# Mutating a minibinder against a DUF4468 protein

The target is a DUF4468 domain-containing protein from Dysgonomonadaceae.

Target sequence: MRKNILVASIMLMLSLCLSAQQSSNSIFANVPVMNGRVVFQQFIPADNSLSADQKYSLLTKWAKDNYSGNRMVSGIRFNEKERSVTVSAKTELFLPTSIKEEDRKLMMNYRFDVSVTNGGLMLTIRDITFQKVALTNNQSISKIYSAEEMITDASIAASDEEKEFRISTRNETLAFVNSLYDSLFQFFSKKS

Starting minibinder: SSPELREAFRRPVEEYRRYARENGPEAGAEALEDILKAVNEEPNISPFDKSILKMMLRDAAQQ

Nothing here is measured in a lab: every structure and every outcome is a computer prediction.

## 1. E15D

In helix 1 of the starting binder, our baseline, E15 rests against the target's M13, and E15D shortens it by one carbon. By the model's reckoning, the mutant binds about as well as the baseline. D15 only grazes the target's L6 and M13, so the closer contact probably contributes little. E15 stays.

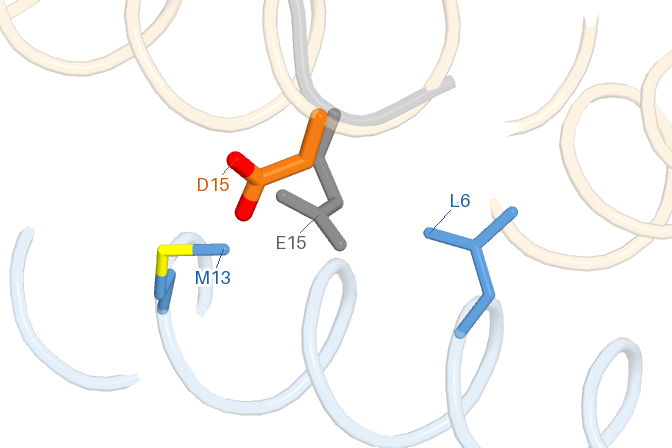
E15D beside the target's L6 and M13, with the old side chain in gray, the new one in orange and target residues in blue. Throughout, dashed lines are the polar contacts of just the one model drawn; the text follows the consensus of the predictions, so the two can differ.

## 2. P47A

P47A replaces a helix 3 proline that touches the target's A175, F176 and S179. The mutant's predicted binding parallels the baseline's, and it is not adopted. A47 keeps the A175 and F176 contacts. Gains and losses elsewhere may cancel: for example, binder E33 gains a salt bridge to target K105, while binder K54 loses one to target E92.

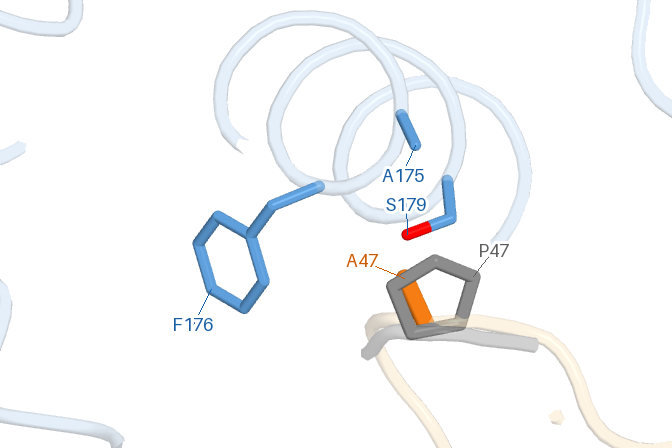
P47A with the target's A175, F176 and S179.

## 3. S46H

S46H puts histidine in the loop before helix 3, where serine just brushes the target's S179. Predicted binding stays about where it was, so S46 remains. H46 makes a hydrogen bond to the backbone of target Q22, but such a bond may do little more than replace one with water.

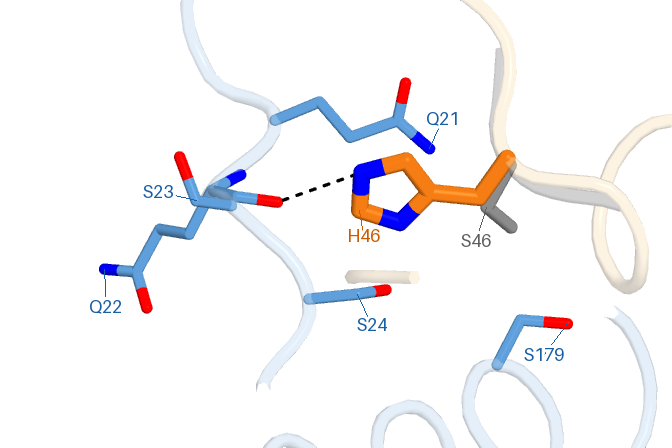
S46H with the target's Q21, Q22, S23, S24 and S179.

## 4. D59E

D59E lengthens a helix 3 aspartate that lies against target N70 and forms a salt bridge with target R71. In the model, the binder appears to hold about as tightly, and D59 stays. E59 gives up both contacts and only skims target G69, suggesting that this salt bridge is dispensable here.

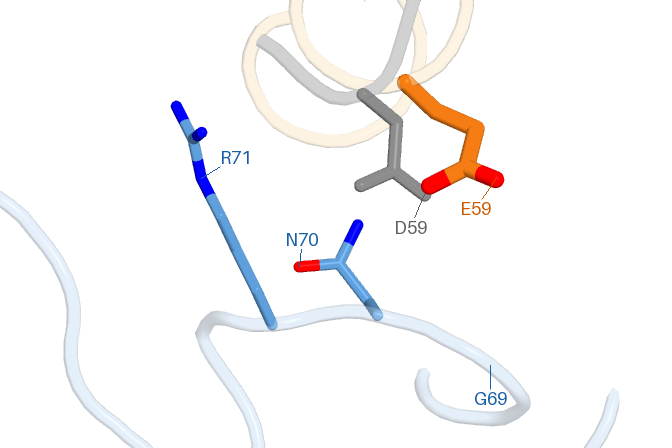
D59E with the target's G69, N70 and R71.

## 5. P43V

P43V alters the loop between helices 2 and 3, at a proline with no consistent target contact. The prediction is no real gain or loss, leaving the baseline in place. Valine finds no partner either. Binder K54 gains a hydrogen bond to the backbone of target E92 while binder R6 loses one to target N66, possibly an even trade.

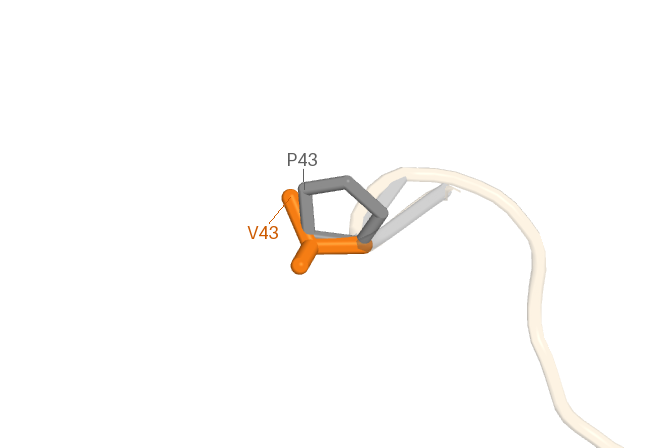
P43V, with no target residue near enough to draw.

## 6. E15I

E15I swaps the helix 1 glutamate lying against target M13 for a branched hydrophobic residue. The model rates the mutant about as good a binder as the baseline, and E15 is retained. I15 touches M13 too. With glutamate, aspartate and isoleucine faring alike, charge seems unimportant at this position.

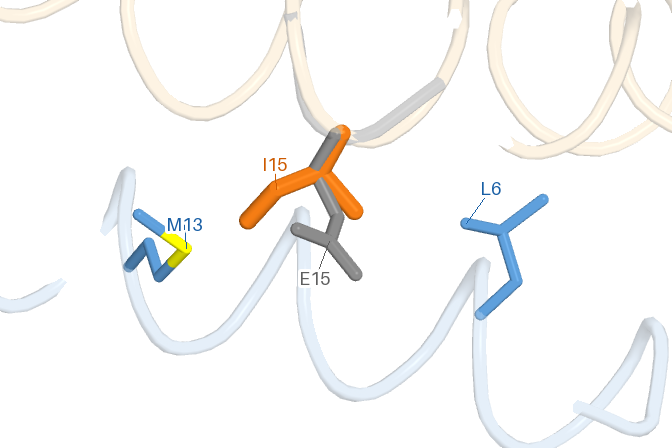
E15I with the target's L6 and M13.

## 7. V39Y

In helix 2, V39 only just reaches the target's M11 and L14, and V39Y gives it a large aromatic ring. In predicted binding, the mutant underperforms the baseline and is discarded.

Y39 sits against the target's I10, M11 and L14, while binder E42 loses contact with M11. Tyrosine's bulk, or its polar hydroxyl among greasy side chains, may cost more than the added contact returns.

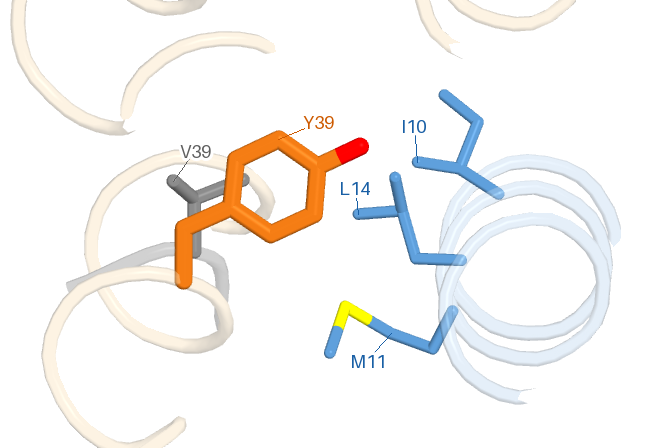
V39Y with the target's I10, M11 and L14.

## 8. V39F

V39F replaces the same valine, at the fringe of target M11 and L14, with a ring lacking the hydroxyl. Computed binding stays roughly level, so V39 remains. F39 settles against both residues, and neighbouring contacts reshuffle. Since this ring is tolerated, the hydroxyl is the likelier cause of tyrosine's penalty.

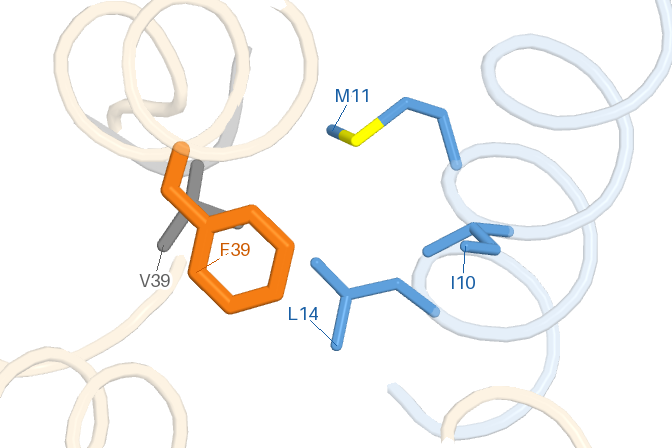
V39F with the target's I10, M11 and L14.

## 9. V39I

V39I adds just one carbon to the valine that skims target M11 and L14. The modelled binder appears to bind about as tightly, and the baseline stands. I39 makes the same glancing contacts. This position seems to accept hydrocarbon side chains of several sizes without rewarding the larger ones.

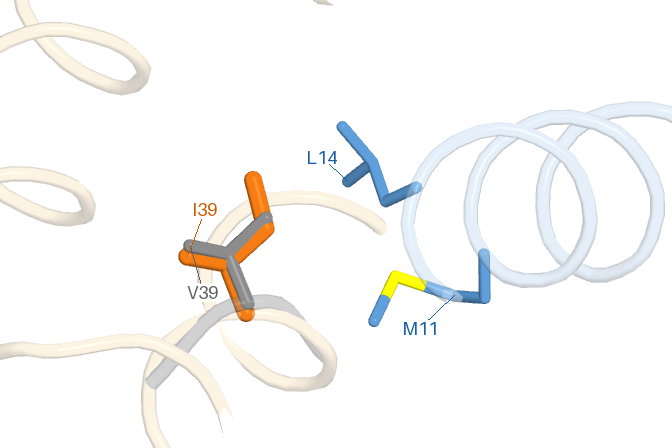
V39I with the target's M11 and L14.

## 10. P3E

P3E puts an acid near the start of helix 1, where proline has no lasting contact with the target. This one is a keeper: it is predicted to bind better and becomes the baseline.

E3 lies against target K61 and forms a salt bridge with it. Binder K54 also gains a hydrogen bond to the backbone of target E92, but that bond came with no net benefit in P43V. The new charge pair is therefore the more plausible reason.

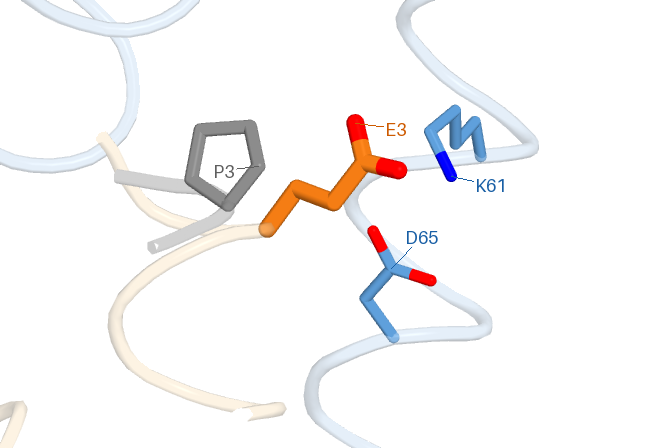
P3E with the target's K61 and D65.

## 11. P47A

With E3 in place, P47A again replaces the helix 3 proline touching target A175, F176 and S179. By the model's reckoning, this mutant is a stronger binder, and the baseline now carries P3E and P47A.

A47 still touches A175 and F176, while binder S51, M55 and R58 gain contacts with target F176, V73 and M72, respectively. Alanine may let helix 3 seat more closely. The same mutation was neutral before, so its effect seems to depend on the background, though the contacts do not show how E3 matters.

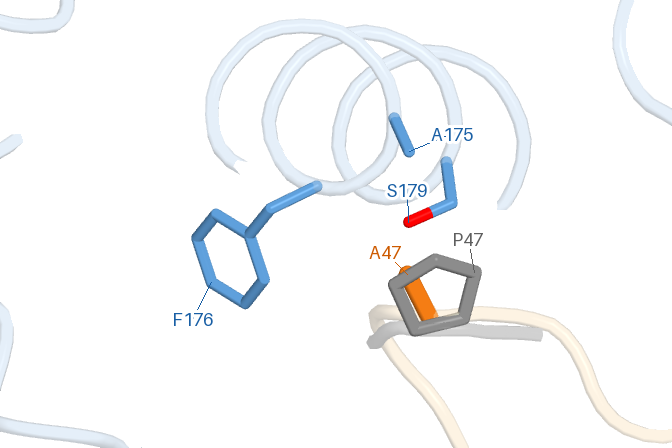
P47A beside the target's A175, F176 and S179.

## 12. F48M

F48 in helix 3 nestles among the target's W62, N66, Y67, F176, S179, L180 and S183, and its backbone hydrogen-bonds to S179. F48M trades the ring for a flexible chain. The mutant's modelled binding falls short of the baseline's, so F48 stays.

M48 reaches most of the pocket but misses F176. Binder S51 also loses F176, and binder I52 and M55 lose target Y67. The rigid ring probably both fills this aromatic pocket and positions the helix.

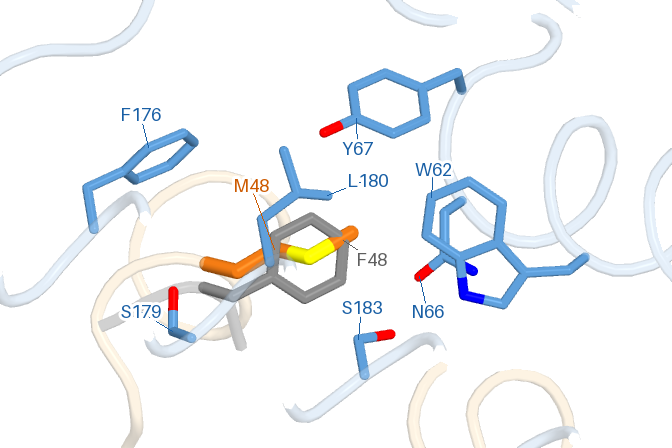
F48M among the target's W62, N66, Y67, F176, S179, L180 and S183.

## 13. R11K

R11K changes a helix 1 arginine that leans on target M13. Predicted binding stays about where it was, and R11 is kept. K11 touches M13 as well, probably because both residues offer methionine a long hydrocarbon stem.

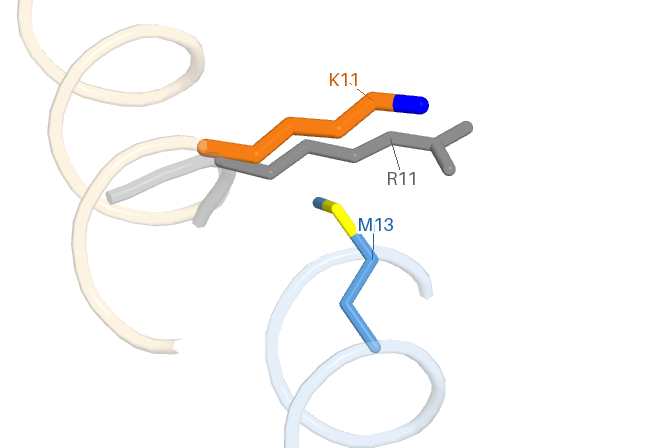
R11K with the target's M13.

## 14. F48I

F48I puts a short, branched side chain where phenylalanine spans the pocket lined by target W62, Y67 and F176. In the model, the binder appears to bind far less tightly, and the mutation is rejected.

I48 retains target Y67, F176 and S179 but no longer reaches W62, N66, L180 or S183. Methionine reached more of the pocket and suffered less, which suggests that length and shape matter beyond hydrophobicity.

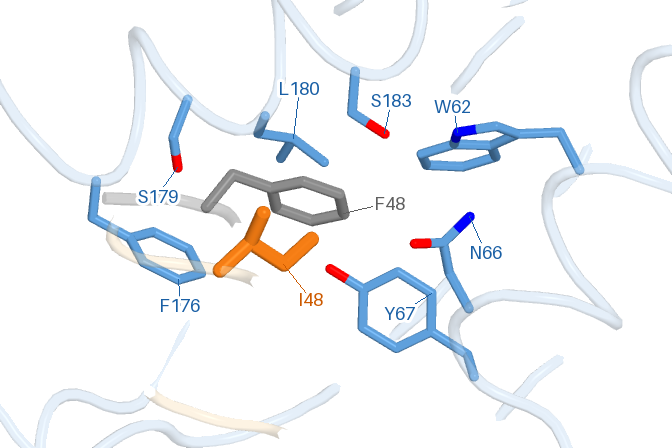
F48I among the target's W62, N66, Y67, F176, S179, L180 and S183.

## 15. D49V

D49V replaces a helix 3 aspartate that makes no regular contact with the target. This mutant is one to drop, with far worse predicted binding.

V49 merely grazes target L18, yet helix 1 loses its salt bridge to target K61, its hydrogen bond to target N66 and a contact with target M13. The cause is probably indirect. Aspartate can stabilize the first turn of a helix, whereas valine is a poor helix former, so D49 may help hold the binder's shape.

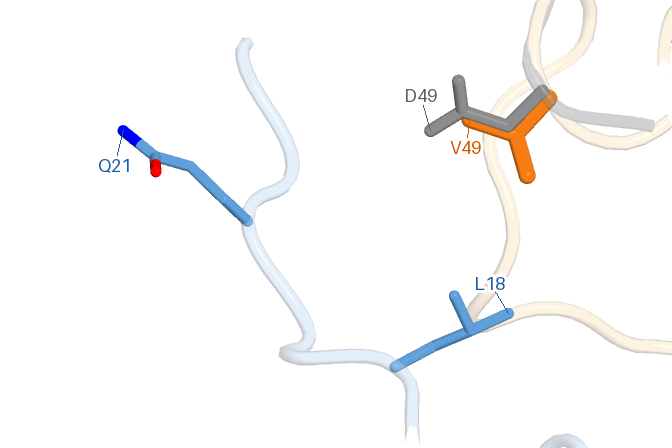
D49V with the target's L18 and Q21.

## 16. S51W

S51 in helix 3 hydrogen-bonds to target T91 and touches target F176, and S51W gives it the largest side chain available. In computed binding, the mutant underperforms the baseline by a wide margin and is set aside.

W51 touches the target's Y67, N70, M72, T91 and F176 and hydrogen-bonds to the backbone of K90. However, the hydrogen bond to T91 disappears, as do the salt bridges to target K61 and K105. The bulky ring may lever the binder out of position.

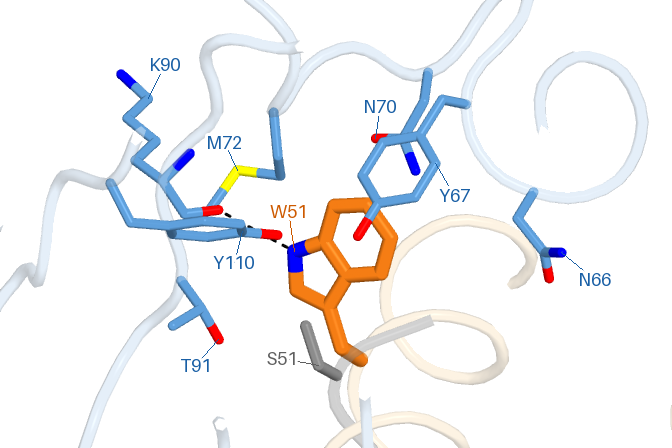
S51W with the target's N66, Y67, N70, M72, K90, T91 and Y110.

## 17. S51L

S51L substitutes a medium-sized hydrophobic residue for the serine contacting target T91 and F176. Predicted binding gets far worse, and S51 stays. The model cannot place this mutant reliably, so its contacts offer no explanation. Taken with tryptophan, the result suggests a need for small size, serine's hydroxyl, or both.

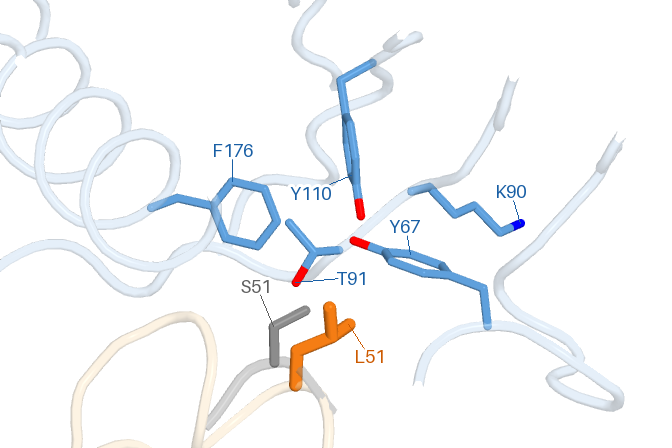
S51L with the target's Y67, K90, T91, Y110 and F176.

## 18. P12A

P12A replaces a proline within helix 1 that rests on the target's I10, M13 and L14. In the model, the binder appears to bind more tightly, and the mutation joins the baseline.

A12 keeps only the I10 contact, and binder E15 loses target M13, while the backbone of binder D59 gains a hydrogen bond to target R71. With less local contact, the benefit may come from a more regular helix, since alanine supplies the backbone NH that proline lacks.

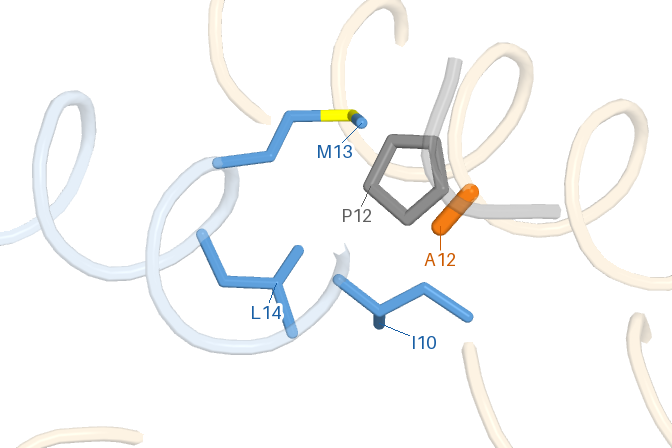
P12A with the target's I10, M13 and L14.

## What this target wants from a binder

The best design carries P3E, P12A and P47A. It is predicted to bind far better than the starting design, and its interface is modelled with confidence.

Final sequence: SSEELREAFRRAVEEYRRYARENGPEAGAEALEDILKAVNEEPNISAFDKSILKMMLRDAAQQ

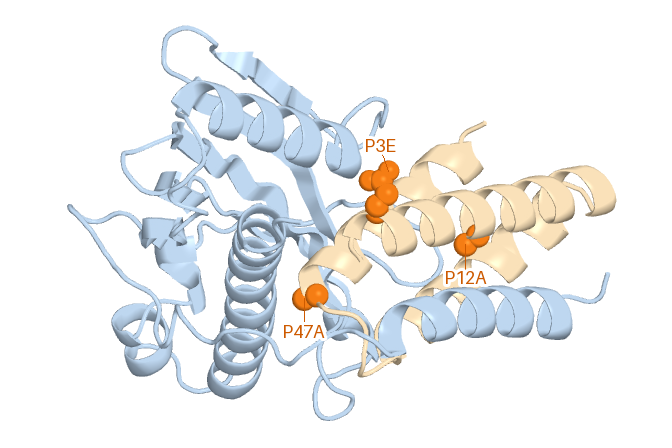
The final complex, with the target in pale blue, the binder in pale orange and the side chains changed by P3E, P12A and P47A as orange spheres.

The predictions are most demanding along binder helix 3. They favor phenylalanine at 48 for the pocket lined by target W62, Y67 and F176, a small serine at 51 beside target T91, and aspartate at 49, probably for structural support. They prefer alanine to proline at 12 and, once E3 is present, at 47. Glutamate is favored at 3, although its salt bridge to target K61 is not among the final design's contacts, leaving that explanation uncertain.

Binder F9, A12, I35, A38, I45 and L53 cover the hydrophobic face of the target helix running from L6 to L18. Nonpolar side chains seem suited there, though only position 12 was varied. Binder positions 11, 15, 43, 46 and 59 tolerate the substitutions tried without benefiting.

The predictions argue against removing the ring at binder position 48, and against valine at 49, bulky residues at 51 and tyrosine at 39. They appear to favor well-formed, closely seated helices over larger side chains that simply touch more of the target.